Side-chain swaps in a nanobody against a 4-fold beta flower protein

The target was a 4-fold beta flower domain-containing protein from Chloroflexota.

Target sequence: MNTRGIYDRDGEVFGYVAGNQVFTLEGVLTGVIRDRVIYDLENERRWQIDGDALVNIRGEVEGYLGAPVSRDEW

Starting nanobody, numbered sequentially along the chain: QVQLVESGGGLVQPGGSLRLSCAASGFTSSSYSMGWYRQAPGKQRELVARFLAGGITYYADSVKGRFTISGDNAKNTVYLQMNSLKPEDTAVYYCNARRTLSIFTRESYDYWGQGTQVTVSS

Modelled complex:
């Protein structure tokens, strides 16, 4: 499973990516990835993936894709 | 009304263990992500462990391998098992319940408990 957390500059996780889909921490689908661009569910362009950085339409970094989050509960 | 009540804190020697509990009431479901934060004096509150959906958990690097988050949905309760405790783990530990409105604007509803003190000292 290719799951990656979405982190802010302070290391706080606030979402995650699984496959080409973007989710809230609660598991609610909130975006999709096409050609390294994240669109919301209204098909509006929100972020571009540039390396590990997530960059908004104004060129500002909104977050980072990190290593996979832990899956096991024990 | 959402209420979160932490318990299980206390004084423990280095290398010891504690289990924190967070009993939640007043919300209607799995629409919330639950997590544990801590705040030491003079420092910012930091994320320690959090449930993500799909059986995925997050741990801060400083606690990986020592702390375990778990839950009991029947009791609406989240636990933090803390093993191999160190003096730098000394902090007030807070339970958080979050409902995300938008990750793109970082808007969310957040509910916090009163906190429980954990002190690790010889």
């Amino acid at each position: 499973m290719n799951t990656r957390g979405i982190y802010d500059r302070d290391g706080e996780v606030f979402g995650y990516v699984a496959g080409n889909q973007v989710f809230t921490l609660e598991g609610v689908l909130t975006g999709v990835i096409r050609d390294r661009v994240i669109y919301d569910l209204e098909n509006e362009r929100r972020w571009q993936i540039d390396g590990d950085a997530l960059v908004n339409i104004r060129g500002e970094v909104e977050g980072y894709l990190g290593a996979p989050v832990s899956r096991d509960e024990w | 009304q959402v209420q979160l009540v932490e318990s299980g804190g206390g004084l423990v020697q280095p290398g010891g263990s504690l289990r924190l509990s967070c009993a939640a009431s007043g919300f209607t479901s799995s629409s919330y992500s639950m997590g544990w934060y801590r705040q030491a004096p003079g420092k910012q509150r930091e994320l320690v462990a959090r449930f993500l959906a799909g059986g995925i958990t997050y741990y801060a690097d400083s606690v990986k391998g020592r702390f375990t988050i778990s839950g009991d949905n029947a009791k609406n309760t989240v636990y933090l098992q803390m093993n191999s405790l160190k003096p730098e783990d000394t902090a007030v530990y807070y339970c958080n319940a979050r409902r995300t409105l938008s990750i793109f604007t970082r808007e969310s509803y957040d509910y916090w408990g009163q906190g429980t003190q954990v002190t690790v000292s010889s």

All structures and outcomes here are computed predictions that have not been tested experimentally.

The first mutant carried R50Q in CDR2, where the arginine had rested against target L25. After the swap, predicted affinity was far lower than for the starting nanobody, which remained the reference. Q50 still met L25 and also reached target V13, so the contacts do not explain the drop. Arginine's charge or length may have mattered.

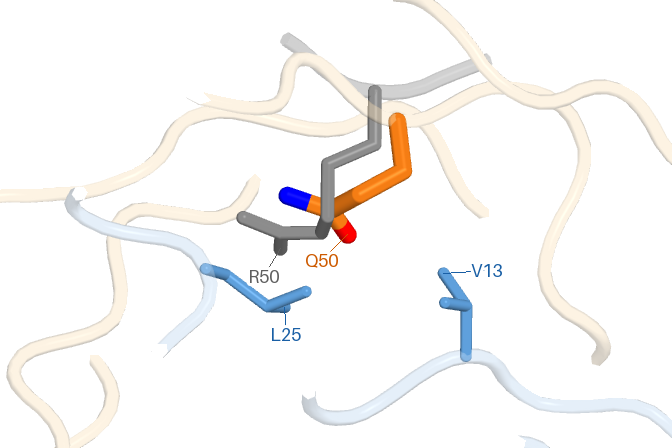
R50Q beside target V13 and L25, with the old side chain gray, the new one orange and target residues blue. In every panel, a dashed line is a polar contact in that particular model; the text follows the consensus of the predictions, so the two can differ.

Next came S33G+G55I. S33 in CDR1 had lain against target L25 and E26, while G55 in CDR2 only grazed target R71 and D72. Against the reference, this mutant was predicted to bind much more weakly. G33 hardly reached E26, and I55 found no lasting partner. The nanobody also shifted, pulling framework Y37 off target E12 and R50 off L25. Serine may have helped seat the binder, though the swaps were not separated.

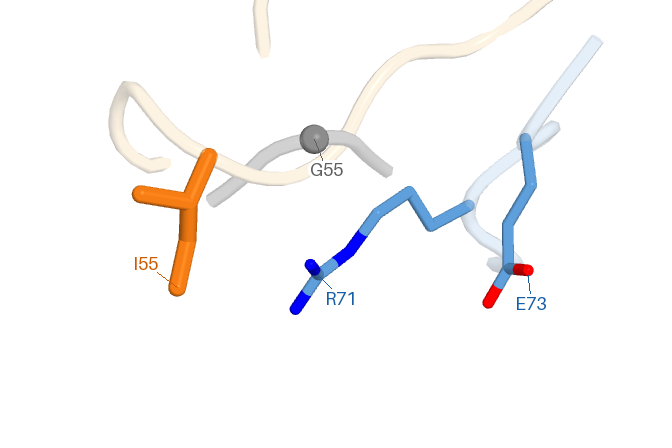
G55I with target R71 and E73.

In L52M+R99K, the CDR2 leucine had touched target Y16 and L25, and the CDR3 arginine had only brushed target E26. The predicted effect on binding was favorable, and this mutant became the reference. M52 kept L25 and traded Y16 for target V13, while K99 stayed as marginal as the arginine. Flexible methionine may fit this hydrophobic patch better than branched leucine, but neither swap was tried alone.

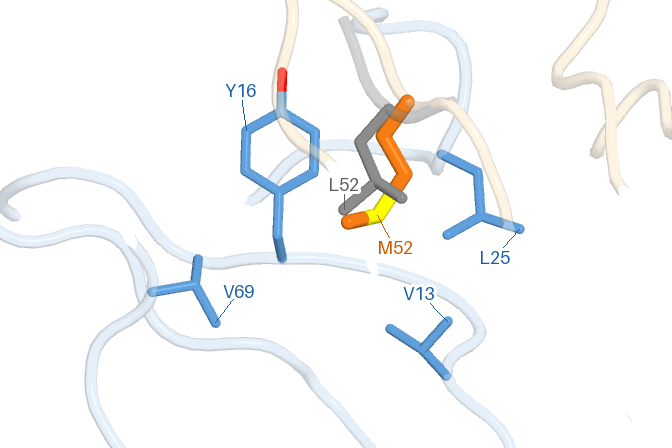
L52M among target V13, Y16, L25 and V69.

S33D+I56V changed the serine lying against target L25 and a CDR2 isoleucine touching target T3 and Y16. For this binder, modelled association was strongly disfavored relative to the reference. It could not be placed reliably, leaving no new contacts to read. Aspartate might sit poorly near greasy L25 and acidic E26, and valine offers less hydrophobic surface than isoleucine.

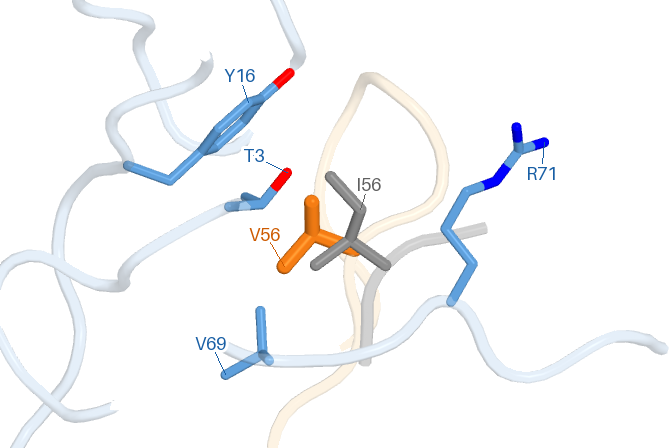
I56V, laid onto the earlier design's pose, with target T3, Y16, V69 and R71.

I103L altered a CDR3 side chain nestled among target F14, T24, T30 and W47. With this swap, predicted affinity was higher, and the mutant became the reference. Leucine kept F14, T30 and W47 but let go of T24, so the gain did not come from new partners. The two residues are isomers, and branching farther from the backbone may simply have suited this aromatic-lined pocket.

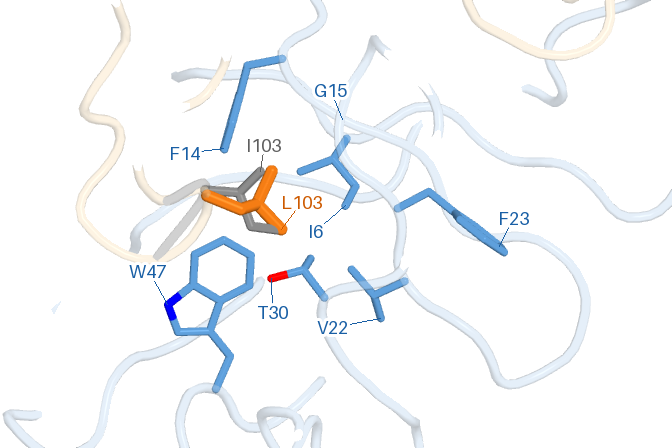
I103L with target residues including F14, V22, T30 and W47.

Y58H+T100I involved a CDR2 tyrosine touching target Y7 and V13, and a CDR3 threonine that lay against target T24 and hydrogen-bonded to E26, through both side chain and backbone. Compared with the reference, the mutant was predicted to bind far more weakly. H58 retained only Y7. I100 kept the backbone bond, lost the side-chain bond and leaned on target L25 instead of T24. Either the smaller ring or the bulkier, nonpolar residue could have been costly.

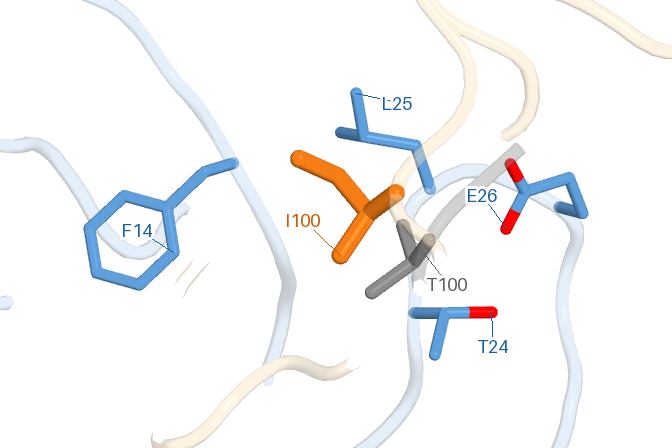
T100I with target F14, T24, L25 and E26.

In S31R+A53N, the CDR1 serine had just skimmed target E26, while the CDR2 alanine touched E26 and formed a backbone-to-backbone hydrogen bond with target L25. The computed effect on binding was detrimental. R31 lay against E26 and hydrogen-bonded to the backbone of target E26 and G27, and N53 kept alanine's contacts while adding G27. These additions do not account for the loss, though burying polar groups can cost more than their new bonds repay.

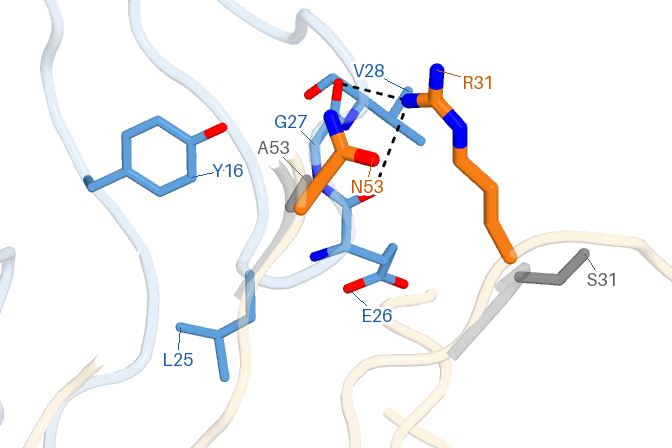
A53N and S31R near target L25, E26 and G27.

T100I was then tried alone, replacing the threonine that touched target T24 and bonded to E26. Predicted association was heavily disfavored relative to the reference. I100 touched T24 and target L25 and kept the backbone bond, and binder R98 gained contact with L25, but the side-chain bond to E26 was gone. The missing hydroxyl, the extra bulk or both probably caused the penalty. This swap could by itself account for the Y58H+T100I result.

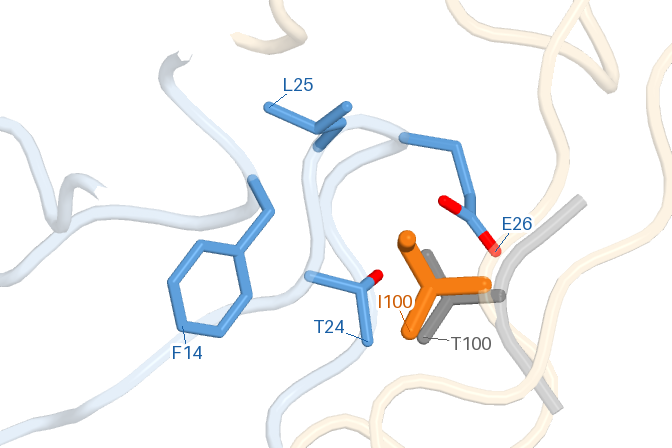
T100I alongside target F14, T24, L25 and E26.

I56D+R98D replaced an isoleucine now in contact with target T3, Y16, V69 and R71, and the CDR3 arginine forming a salt bridge with target E12. After these swaps, predicted affinity was far lower, and no trustworthy binding arrangement emerged. Both have plausible costs: D56 would bring a charge to a partly hydrophobic surface, and D98 would turn attraction to E12 into repulsion.

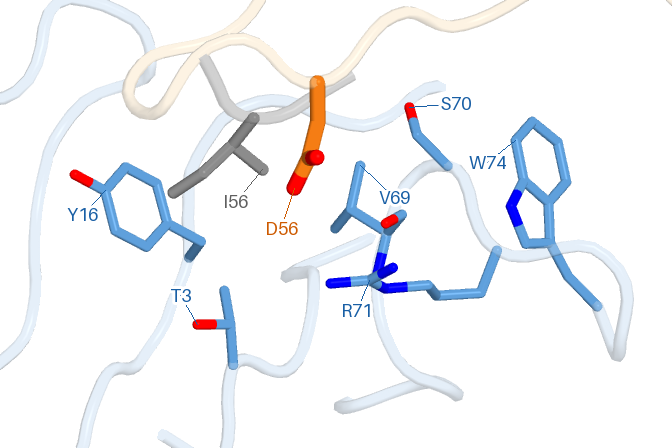
I56D with target residues including T3, Y16, V69 and R71.

A53T+G55T changed the alanine that bonded to the backbone of target L25 and touched E26, and the glycine at the fringe of target S70 and R71. Set against the reference, the mutant was predicted to bind more weakly. T53 lost both of alanine's contacts and touched target Y16 instead. T55 gained a backbone hydrogen bond with target D72, and binder S33 reached E26. A branched side chain at 53 may have displaced the backbone from L25, although it was not tested alone.

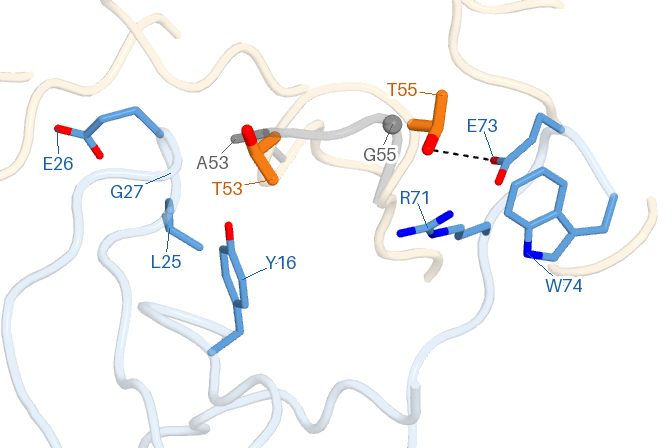
G55T and A53T with target residues including Y16, L25, E26 and R71.

Y58M replaced the ring lying against target Y7 and V13. Its predicted effect on binding was detrimental. M58 left both partners for target V69, and the neighbors rearranged. Binder L47, A53 and I56 lost touch with target E12, E26 and Y16, respectively, while binder S33 reached E26, R50 reached V13 and R98 bonded to the V13 backbone. The broad, rigid tyrosine probably braced this region better than a flexible chain.

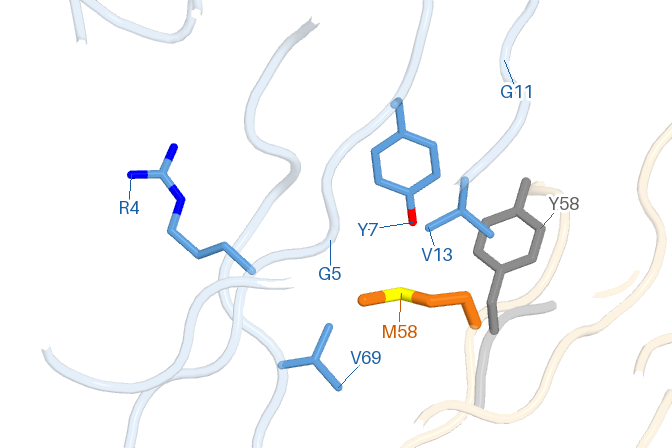
Y58M with target residues including Y7, V13 and V69.

G55V added a side chain where glycine had only brushed target S70 and R71. For this binder, predicted association was about level with the reference, which was kept. V55 merely grazed R71 and target D72, suggesting an edge position with room to spare but little to gain. That tolerance also casts suspicion on the partner swaps in the earlier mutants involving position 55.

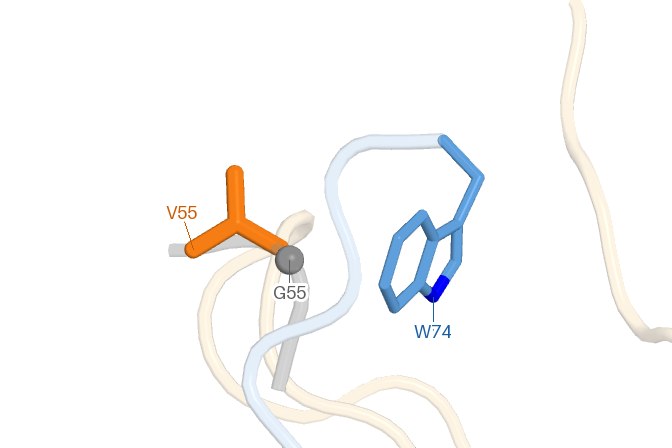
G55V near target W74.

A53I+T100V altered the alanine bonded to the backbone of target L25 and the threonine bonded to target E26, where both residues made contact. After the swaps, computed affinity was much lower, and the binder's position was too uncertain to interpret. Valine is close to threonine in shape but lacks its hydroxyl, whereas isoleucine is much larger than alanine. Crowding at 53 would fit the earlier results with asparagine and threonine there, without being proven.

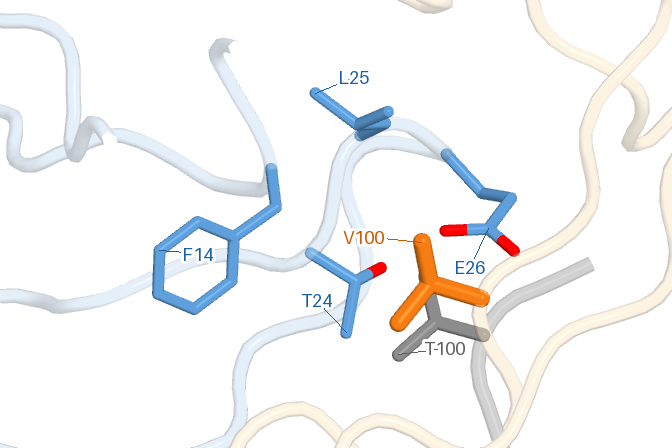
T100V with target F14, T24, L25 and E26.

L103F+R106W changed two CDR3 residues: the leucine touching target F14, T30 and W47, and an arginine resting on F14. Versus the reference, this mutant was predicted to bind more tightly, and it became the new reference. F103 kept leucine's partners and added target I6, V22 and T24. W106 spread across target I6, Y7, D8, F14, W47, E62 and G63, and hydrogen-bonded to E62. Binder T100 and S108 also reached F14, and R98 reached target L25. The larger rings probably filled this hydrophobic face more completely, with tryptophan's ring NH suited to its acidic rim. The credit belongs to the pair.

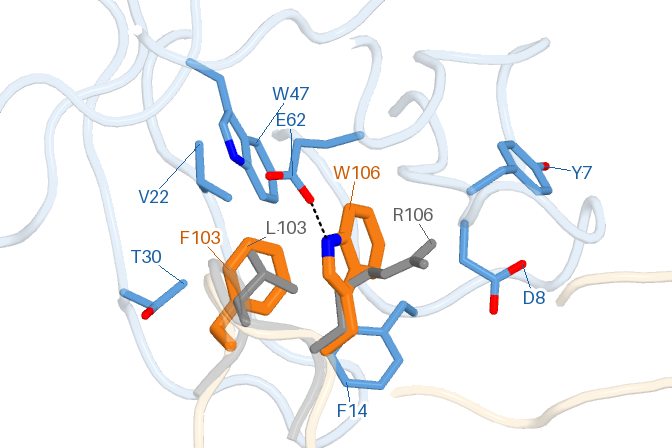
L103F and R106W with target residues including F14, V22, W47 and E62.

G55I+T100V replaced a glycine now sharing a backbone hydrogen bond with target D72, and the threonine that touched target F14 and T24 and bonded to E26. The predicted effect on binding was roughly neutral, and the reference stayed. I55 only skimmed D72. V100 lost the side-chain bond to E26 but kept the other contacts and added target L25, while binder A53 moved from E26 to target Y16. The hydroxyl therefore seemed dispensable in this setting. Isoleucine's earlier penalty may have owed more to size, or the new aromatic residues may have cushioned the loss.

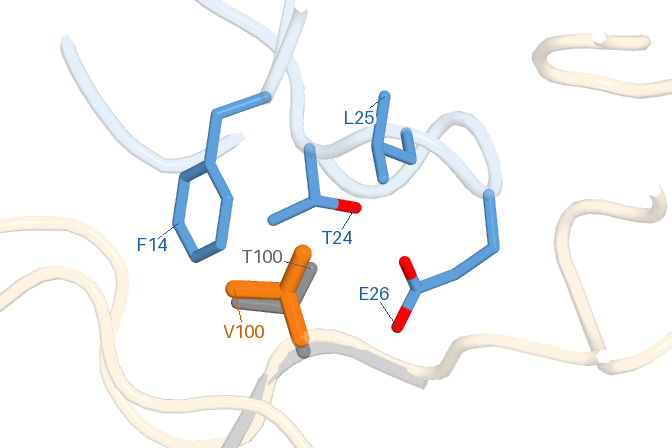
T100V beside target F14, T24, L25 and E26.

T100K+F103M changed that same threonine, with its bonds to target E26, and the phenylalanine among target I6, F14, V22, T24, T30 and W47. Modelled association was strongly disfavored relative to the reference, and no dependable complex was obtained. Lysine might seem a natural partner for E26, but its long, charged chain may not fit between F14 and T24. Methionine may also have filled the pocket less well than a ring.

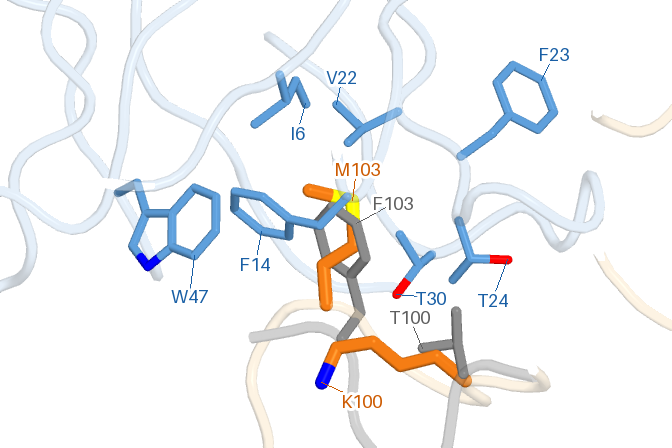
F103M and T100K with target residues including F14, V22, T24 and W47.

The best design overall was the reference established by L103F+R106W. It carried L52M+R99K+I103F+R106W relative to the starting nanobody and was predicted to bind far better than it, with a confidently modelled interface.

Final sequence: QVQLVESGGGLVQPGGSLRLSCAASGFTSSSYSMGWYRQAPGKQRELVARFMAGGITYYADSVKGRFTISGDNAKNTVYLQMNSLKPEDTAVYYCNARKTLSFFTWESYDYWGQGTQVTVSS

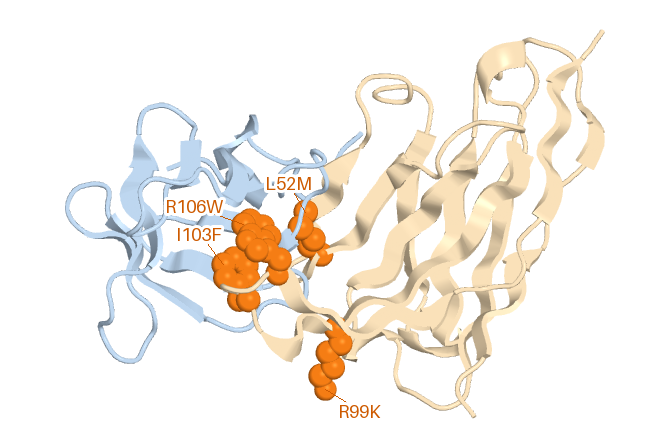
The whole final complex, with the target pale blue, the binder pale orange and side chains that differ from the start as orange spheres.

The predictions favor a binder that covers the target's F14 and W47 face with large hydrophobic CDR3 residues. Phenylalanine at 103 with tryptophan at 106 did best, alongside the unchanged F104 against target T30, I38, D40, R46 and W47. In CDR2, they favor arginine at 50 and tyrosine at 58, with methionine at 52 and isoleucine at 56 covering the patch of target V13, Y16, L25 and V69, though the last two were judged only in paired swaps. Target E12 was held by binder Y37 and the salt bridge from R98, both worth preserving.

Around target L25 and E26, the predictions favor compact residues: serine at 33, alanine at 53 and threonine at 100, where valine was tolerated in one pairing. Position 55 accepted branched hydrophobic side chains without evident benefit. The changes to avoid are glutamine at 50, methionine at 58 and isoleucine at 100, and, on the weaker evidence of paired swaps, glycine at 33, larger residues at 53, lysine at 100 and aspartate at 33, 56 or 98.